An arginine sits on a helix of our target, a DUF1840 domain-containing protein from Pseudomonadota, where both chains of an antibody Fv meet it. Arginine offers a binder two things: a charged tip that donates hydrogen bonds, and a long side chain to lie against. Everything we conclude here about poses and binding comes from computed structures, with nothing measured.

Here is the target: MAIITFKSPAAGDVIMFGKVARVLLEVIGKDPDDARGIVTVAQLPDAIAALRRAASEDKARAEAPPGDADEDDDAPRGMEGPVALWQRAAPLIELMQYALAEEQPVIWE

And here is our starting antibody: VH: QVQLVQSGAEVKKPGASVKVSCKAFGYTFTDYWIHWVRQAPGQGLEWVGWINPNTGRTNYAQKFQGRVTMTRDTSISTAYMELSRLRSDDTAVYYCARAEGIKFALDIWGQGTMVTVSS VL: DIQMTQSPSSVSASVGDRVTIACRASESISDQLNWYQQRPGKAPQLLIYAADKLESGVPSRFSGSGSGTDFTLTINSLQPEDFATYYCQQGLGPQFTFGGGTKLEIK

The predicted pose of the binder on its target:
Amino acid sequence: MAIITFKSPAAGDVIMFGKVARVLLEVIGKDPDDARGIVTVAQLPDAIAALRRAASEDKARAEAPPGDADEDDDAPRGMEGPVALWQRAAPLIELMQYALAEEQPVIWE
Amino acid sequence: QVQLVQSGAEVKKPGASVKVSCKAFGYTFTDYWIHWVRQAPGQGLEWVGWINPNTGRTNYAQKFQGRVTMTRDTSISTAYMELSRLRSDDTAVYYCARAEGIKFALDIWGQGTMVTVSS
Amino acid sequence: DIQMTQSPSSVSASVGDRVTIACRASESISDQLNWYQQRPGKAPQLLIYAADKLESGVPSRFSGSGSGTDFTLTINSLQPEDFATYYCQQGLGPQFTFGGGTKLEIK
Repeated sequence: MAIITFKSPAAGDVIMFGKVARVLLEVIGKDPDDARGIVTVAQLPDAIAALRRAASEDKARAEAPPGDADEDDDAPRGMEGPVALWQRAAPLIELMQYALAEEQPVIWE
Repeated sequence: QVQLVQSGAEVKKPGASVKVSCKAFGYTFTDYWIHWVRQAPGQGLEWVGWINPNTGRTNYAQKFQGRVTMTRDTSISTAYMELSRLRSDDTAVYYCARAEGIKFALDIWGQGTMVTVSS
Repeated sequence: DIQMTQSPSSVSASVGDRVTIACRASESISDQLNWYQQRPGKAPQLLIYAADKLESGVPSRFSGSGSGTDFTLTINSLQPEDFATYYCQQGLGPQFTFGGGTKLEIK
């Protein structure tokens, strides 16, 4: 069972299962198959915005009545395991905000 | 019925401190950030800072660094803002507002607390 | 810190008019721009988040657009209750600064 750790000098690590991390990496436009990589300071604004969009859509979908709300399955989903995708995204968004404030990158490995 | 209820109006002298409370109802307090925003009479909105109630971590506007402290008591779902070394231009309505941690928009606002600083 | 500049600072309009309010960020904030309405004597209320997404319960005559540094709030067919002050706010963080506001007054 793979573990991916997101790190920045600006804050504590965010650890998650590789399945969840791959979804979030795709959301921010990174290659989910890269075992390690970087979100540069220049890339942080767009990454934060993309994560927020995906998390908001996932939360709205999870709270909607069954039926029409799940007609489009292309978006990231938070129905995996006991913790929803939007709940896993929140700590990563927070890490990226601290990194942006301190002008530090975020890496994963 | 999600709401934020703030403490009552305060009158203070220059040099004093004020501590405003903001009690949350109808939602899980630790799931949402609390922002503080002030508005001087006849003026615009001014962001003061935020607190993440789950961790206690804060971020303050540079103008308030060293004079503001934001805290919370999760056992009573209450956030606090303390502003020290008050001066007359701190006279304002102080709002608390809730932000969803993923969209970071202030969707629920308290009623506001008037703080008047006069000699 | 990212500075937010609103224009105009005030506008006079009549019921039924279309009004456009501008907001500019000092650096790119992607689509992370919020709009608030504040009626006299009331707390602000969220209108739009993420530049163009309407908050639940907000009338469809309100719309937002923009990305990067330049953003617009549009109110089609003004109603009497729309005469208020409007604020933009950068929602990217880490500091969530407001624009100076635009007061919309009855002509």

Numbering runs sequentially along each chain, and our arginine is target R52. We compare each candidate with the baseline, the best design so far.

We begin in the third heavy-chain loop. In silico, F104W should lower affinity for the target. The phenylalanine lies against target R52 and Q97, whereas with tryptophan the complex cannot be placed reliably. Perhaps the larger ring fits poorly in this particular arrangement. We keep the starting design.

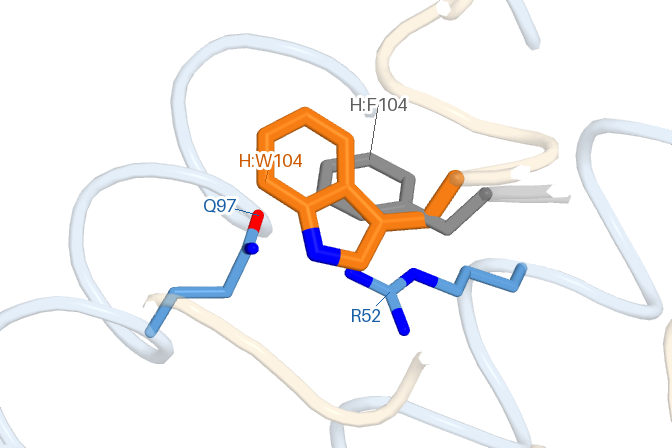
Heavy-chain F104W is shown with the old side chain gray, the new one orange, and target R52 and Q97 blue. Only one of the repeated predictions is pictured each time, with dashes for its possible hydrogen bonds; the description keeps to bonds found in a majority of the models.

Against the baseline, heavy-chain N52R, in the second loop, likely loses on binding. The asparagine hydrogen-bonds to target E94. You might expect arginine to pair with that acid, but no dependable pose emerges, so a short polar side chain may suit the spacing better.

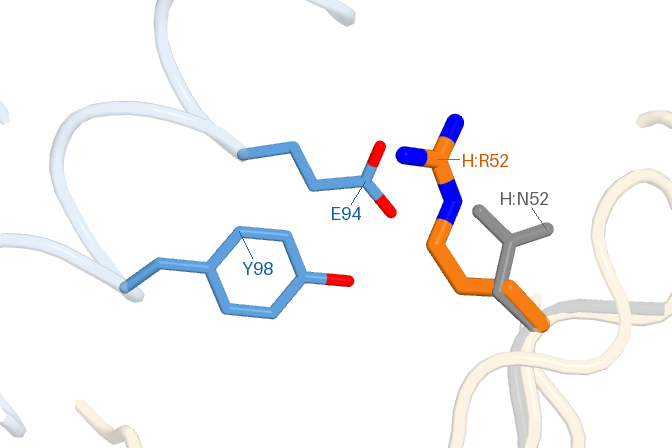
Heavy-chain N52R is laid onto the earlier pose, beside target E94 and Y98.

We try L92H in the third light-chain loop, and binding drops, per the model. Leucine touches target P45, I48 and L100, while its backbone hydrogen-bonds to target Q97. Histidine leaves the docking uncertain, possibly because its polar ring is a poor substitute on that greasy patch.

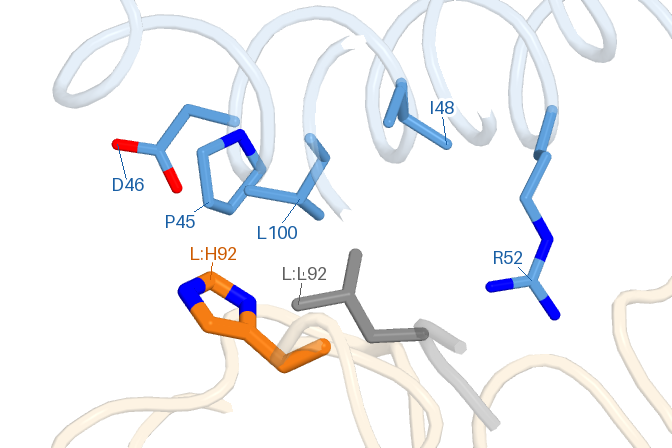
Light-chain L92H appears with target P45, D46, I48, R52 and L100.

Here is the call for light-chain P94F, in the same loop: predicted binding is up. Proline rests on target A101; with phenylalanine the pose shifts, and the ring meets target E94, Q97 and Y98. Covering more of that helix plausibly explains the gain. This candidate becomes the baseline.

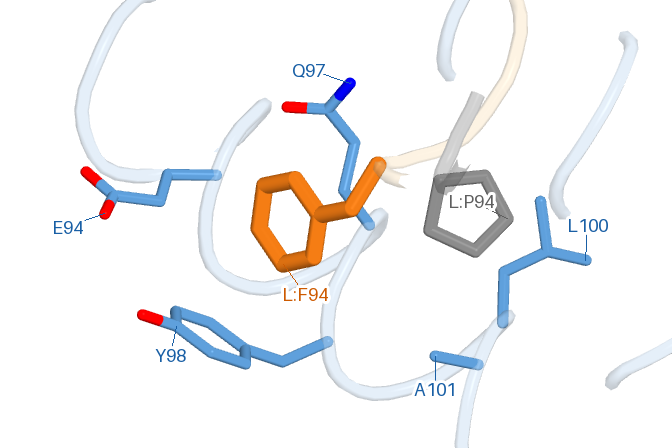
Light-chain P94F appears with target E94, Q97, Y98, L100 and A101.

By computation, R57W in the second heavy-chain loop should lower affinity sharply. The arginine both leans on target Y98 and hydrogen-bonds to it. Tryptophan yields no trustworthy pose, which suggests that a broad, rigid ring cannot follow the path of the flexible chain. Arginine stays.

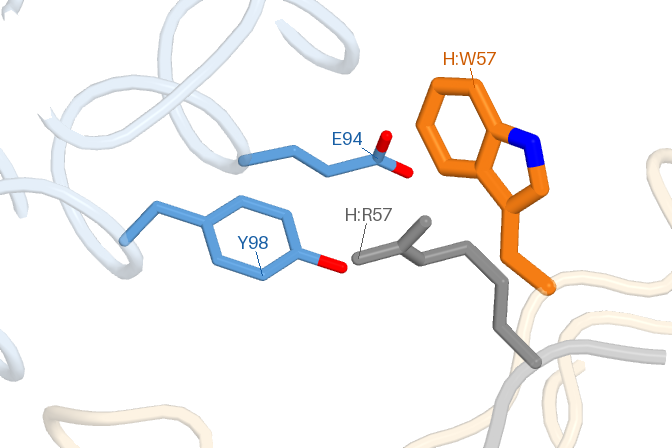
Heavy-chain R57W appears with target E94 and Y98.

Now heavy-chain F104W comes up again, and against this baseline it likely wins on binding by a wide margin. Either ring lies against target R52. Elsewhere, heavy-chain W33 gains contact with target E94, and heavy-chain I102 with target A90. Light-chain S30 leaves target P45, and light-chain L92 loses its backbone bond to target Q97.

Notice that the same replacement fares badly in the starting design, and the only sequence difference is light-chain P94F. Its shift in pose presumably lets the larger ring fit. We carry both forward.

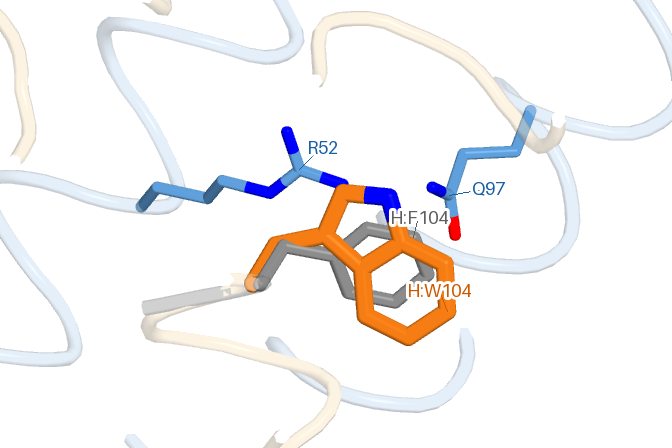
Heavy-chain F104W appears with target R52 and Q97.

We try light-chain L92D and F94Y together, and modelled binding drops steeply. In the baseline, the leucine touches target P45, I48 and L100 and bonds through its backbone to target R52; the phenylalanine lies on target Q97 and Y98. The candidate has no reliable pose. A charge on a hydrophobic patch is a reasonable suspect, but we cannot separate it from the added hydroxyl. Neither is kept.

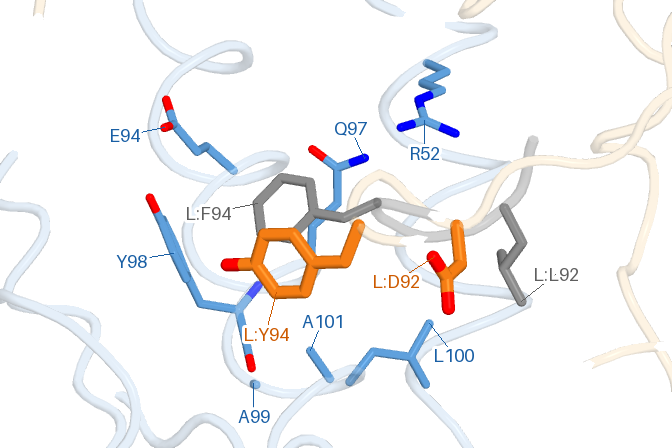
Light-chain L92D and F94Y are laid onto the earlier pose, with target R52, E94, Q97, Y98, A99, L100 and A101.

The call for heavy-chain G101I with light-chain L92Y is that predicted binding is up. The glycine, in the third heavy-chain loop, only grazes target R52 and I93. Isoleucine nestles against target A90, I93, E94 and Q97, and its backbone bonds to target R52. The tyrosine keeps target P45 and trades leucine's other contacts for packing and a hydrogen bond with target D46.

The pose shifts too. Heavy-chain W33 and W50 reach target Y98, and heavy-chain N52 bonds to target E94, while heavy-chain R57 and light-chain S30 and Q32 give up hydrogen bonds. Filling the space beside glycine and adding a polar ring could both help, so neither gets sole credit. This pair joins the baseline.

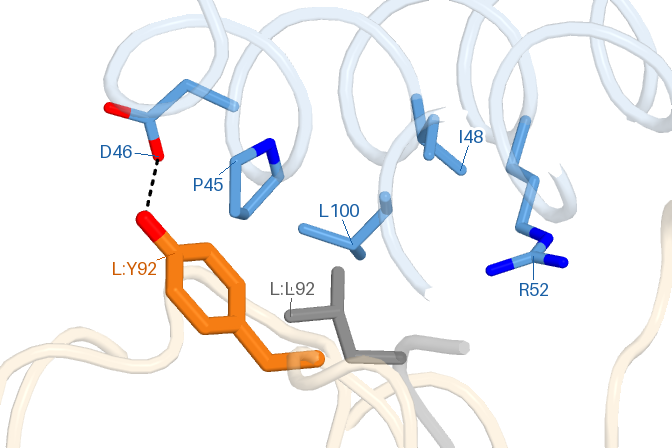
Light-chain L92Y appears with target P45, D46, I48, R52 and L100.

In silico, heavy-chain W33F with light-chain Y92L should greatly lower affinity. The first-loop tryptophan spans target E94, Q97 and Y98, whereas phenylalanine scarcely reaches E94. Leucine holds target P45 but lets go of D46. Heavy-chain W50, N52 and T55 also lose contacts with target Y98, and gains elsewhere apparently fail to compensate. Either smaller side chain could be responsible, and we keep neither.

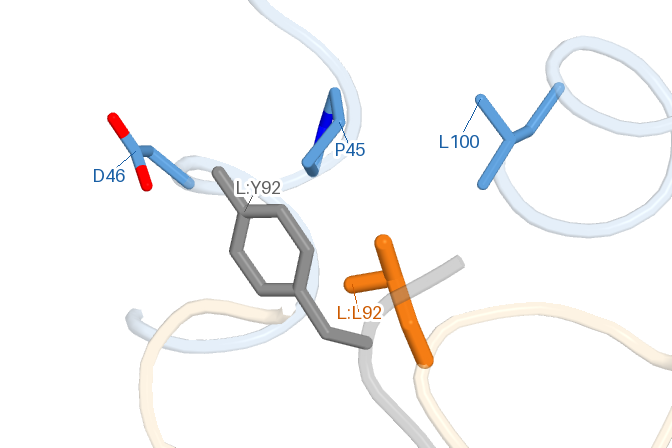
Light-chain Y92L appears with target P45, D46 and L100.

Set against the baseline, heavy-chain W104E likely loses badly on binding. Tryptophan lies against target R52 and Q97, and glutamate leaves us without a credible pose. An acid could in principle pair with the arginine, but the ring's broad surface seems to matter more.

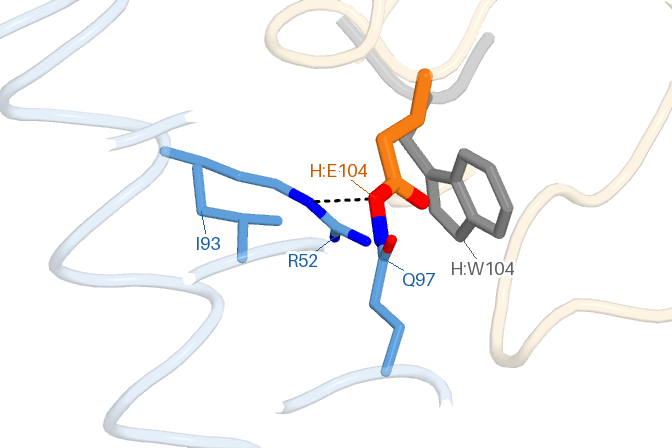
Heavy-chain W104E appears with target R52, I93 and Q97.

We try D31N in the first light-chain loop, and binding holds steady, per the model. Aspartate forms a salt bridge with target R53; the similarly shaped asparagine loses the bridge but stays in contact. The charge apparently adds little, perhaps because water competes for it. The baseline stands.

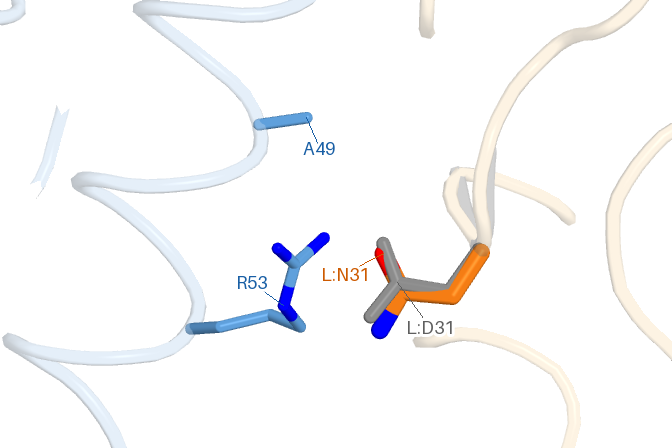
Light-chain D31N appears with target A49 and R53.

Here is the call for T55A, in the second heavy-chain loop: expected binding is flat. Threonine hydrogen-bonds to target Y98, which alanine merely brushes. That bond may be dispensable because heavy-chain N52 also bonds to the same tyrosine in the baseline. We stay with threonine.

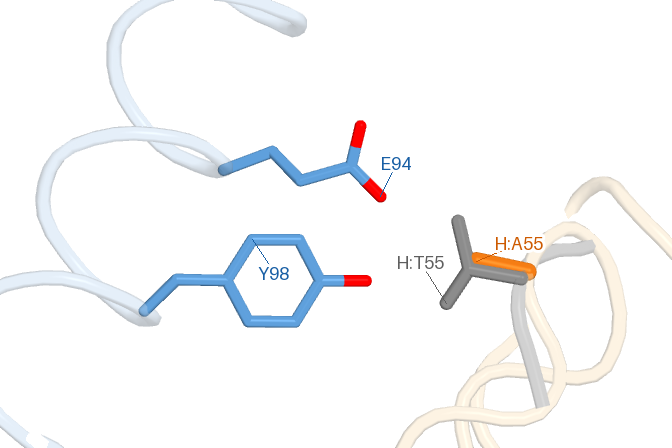
Heavy-chain T55A appears with target E94 and Y98.

By computation, light-chain Q32W should lower affinity a great deal. This first-loop glutamine sits against target A49, and with tryptophan no convincing complex forms. A small alanine lets its helix come close, so there is probably little room for a double ring.

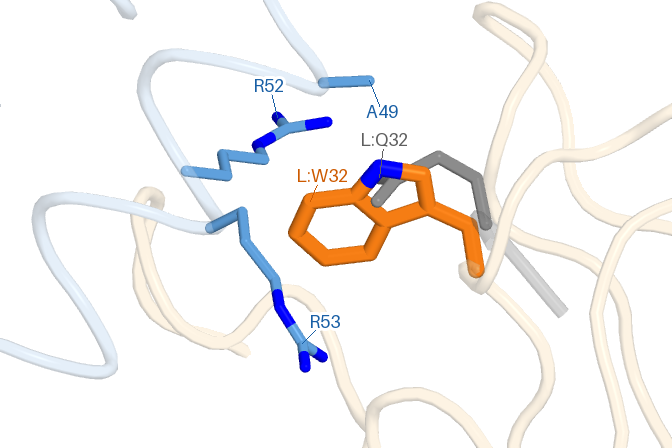
Light-chain Q32W appears with target A49, R52 and R53.

Against the baseline, heavy-chain R57L likely ties on binding. Here arginine touches target Y98, bonds to the backbone of target A10, and forms a salt bridge with target E102. Leucine retains only the Y98 contact, while heavy-chain W50 picks up target A101. The polar links may be worth little, or the new packing may offset their loss. The baseline is unchanged.

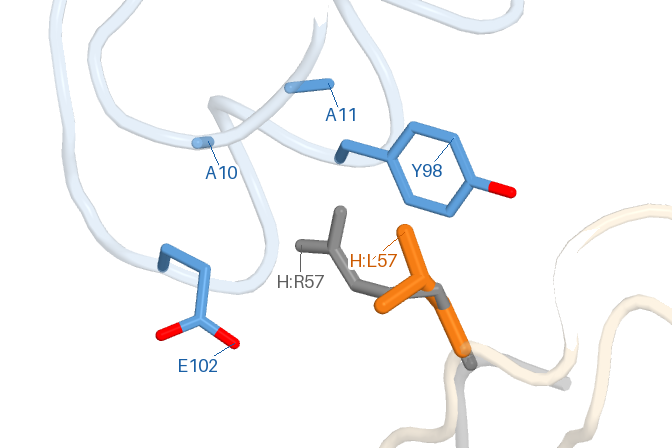
Heavy-chain R57L appears with target A10, A11, Y98 and E102.

We try heavy-chain W104D, and modelled binding falls sharply. Aspartate does make a salt bridge with target R52, but it loses tryptophan's contact with target Q97. Heavy-chain E100 also pairs with target K59, and light-chain Q32 bonds to target R52. As with glutamate, the likely lesson is that charge cannot replace this large aromatic surface.

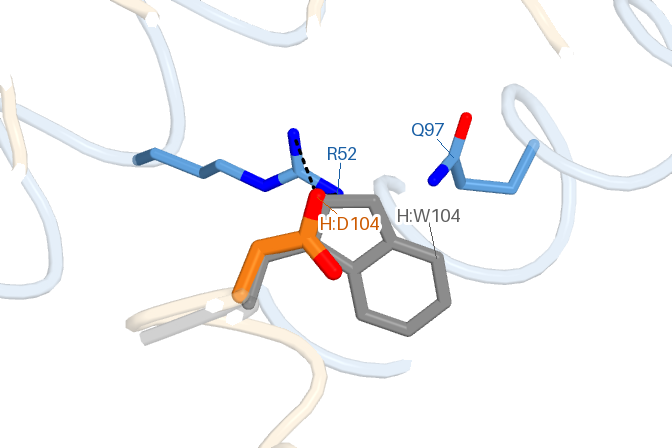
Heavy-chain W104D appears with target R52 and Q97.

The call for light-chain Y92K is that predicted binding is down. Both side chains touch target P45 and D46, and lysine turns the hydrogen bond with D46 into a salt bridge. Light-chain S30 loses its bond to target R53. A flexible, charged chain may simply cost more to hold in place than a ring.

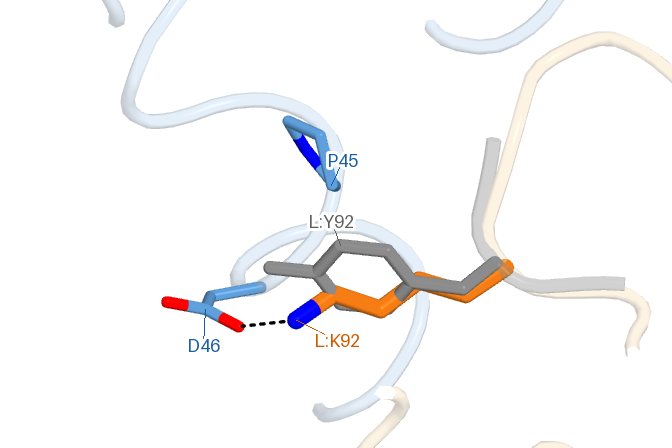
Light-chain Y92K appears with target P45 and D46.

In silico, light-chain Y92V should lower affinity severely. Where tyrosine engages target P45 and D46, valine hardly reaches P45. Heavy-chain T55 loses its bond to target Y98, and light-chain F94 leaves target L100, although polar contacts appear elsewhere. Valine is probably too short for this position.

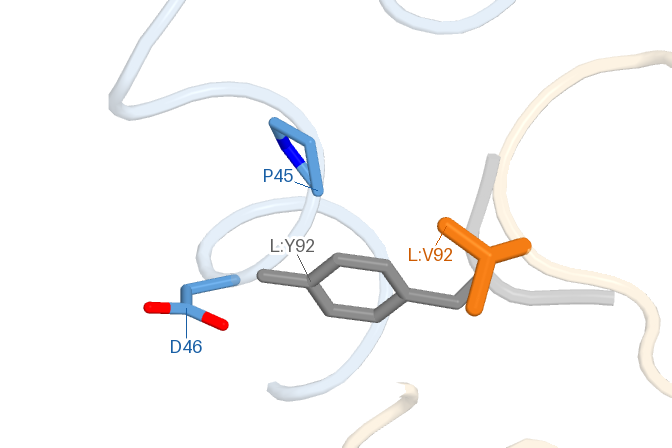
Light-chain Y92V appears with target P45 and D46.

Our best design therefore carries heavy-chain G101I and F104W with light-chain L92Y and P94F, and it is predicted to bind far better than the start.

Here is its sequence: VH: QVQLVQSGAEVKKPGASVKVSCKAFGYTFTDYWIHWVRQAPGQGLEWVGWINPNTGRTNYAQKFQGRVTMTRDTSISTAYMELSRLRSDDTAVYYCARAEIIKWALDIWGQGTMVTVSS VL: DIQMTQSPSSVSASVGDRVTIACRASESISDQLNWYQQRPGKAPQLLIYAADKLESGVPSRFSGSGSGTDFTLTINSLQPEDFATYYCQQGYGFQFTFGGGTKLEIK

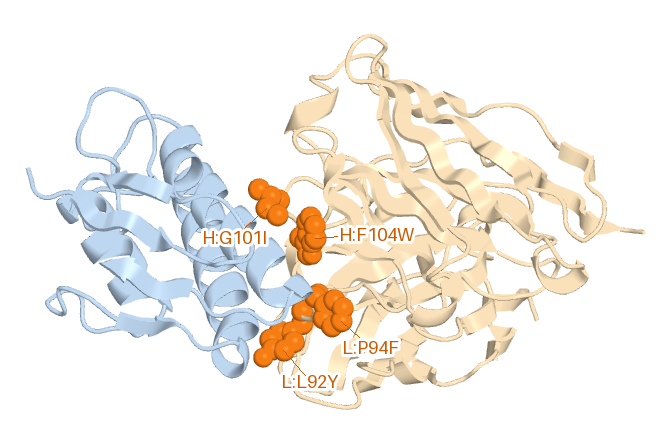
The whole complex shows the target in pale blue and the antibody in pale orange, with side chains that differ from the start as orange spheres.

So what does this target want? The predictions favor broad packing across its helices. They favor tryptophan at heavy-chain 104 against target R52 and Q97, provided light-chain 94 is phenylalanine, which ends up on target L100 and A101. They favor, as a pair, isoleucine at heavy-chain 101 beside target A90 and I93, and tyrosine at light-chain 92 reaching target P45 and D46. Around target E94 and Y98, the preferred design keeps the large heavy-chain W33 and the short, polar heavy-chain N52.

Predicted binding tolerates losing the side-chain polar links at light-chain 31, heavy-chain 55 or heavy-chain 57, taken one at a time. It suffers with tryptophan at light-chain 32 or heavy-chain 57, arginine at heavy-chain 52, and histidine or valine at light-chain 92. And at heavy-chain 104 and light-chain 92, the predictions favor keeping a well-fitted ring over a charge, even when that charge finds a partner.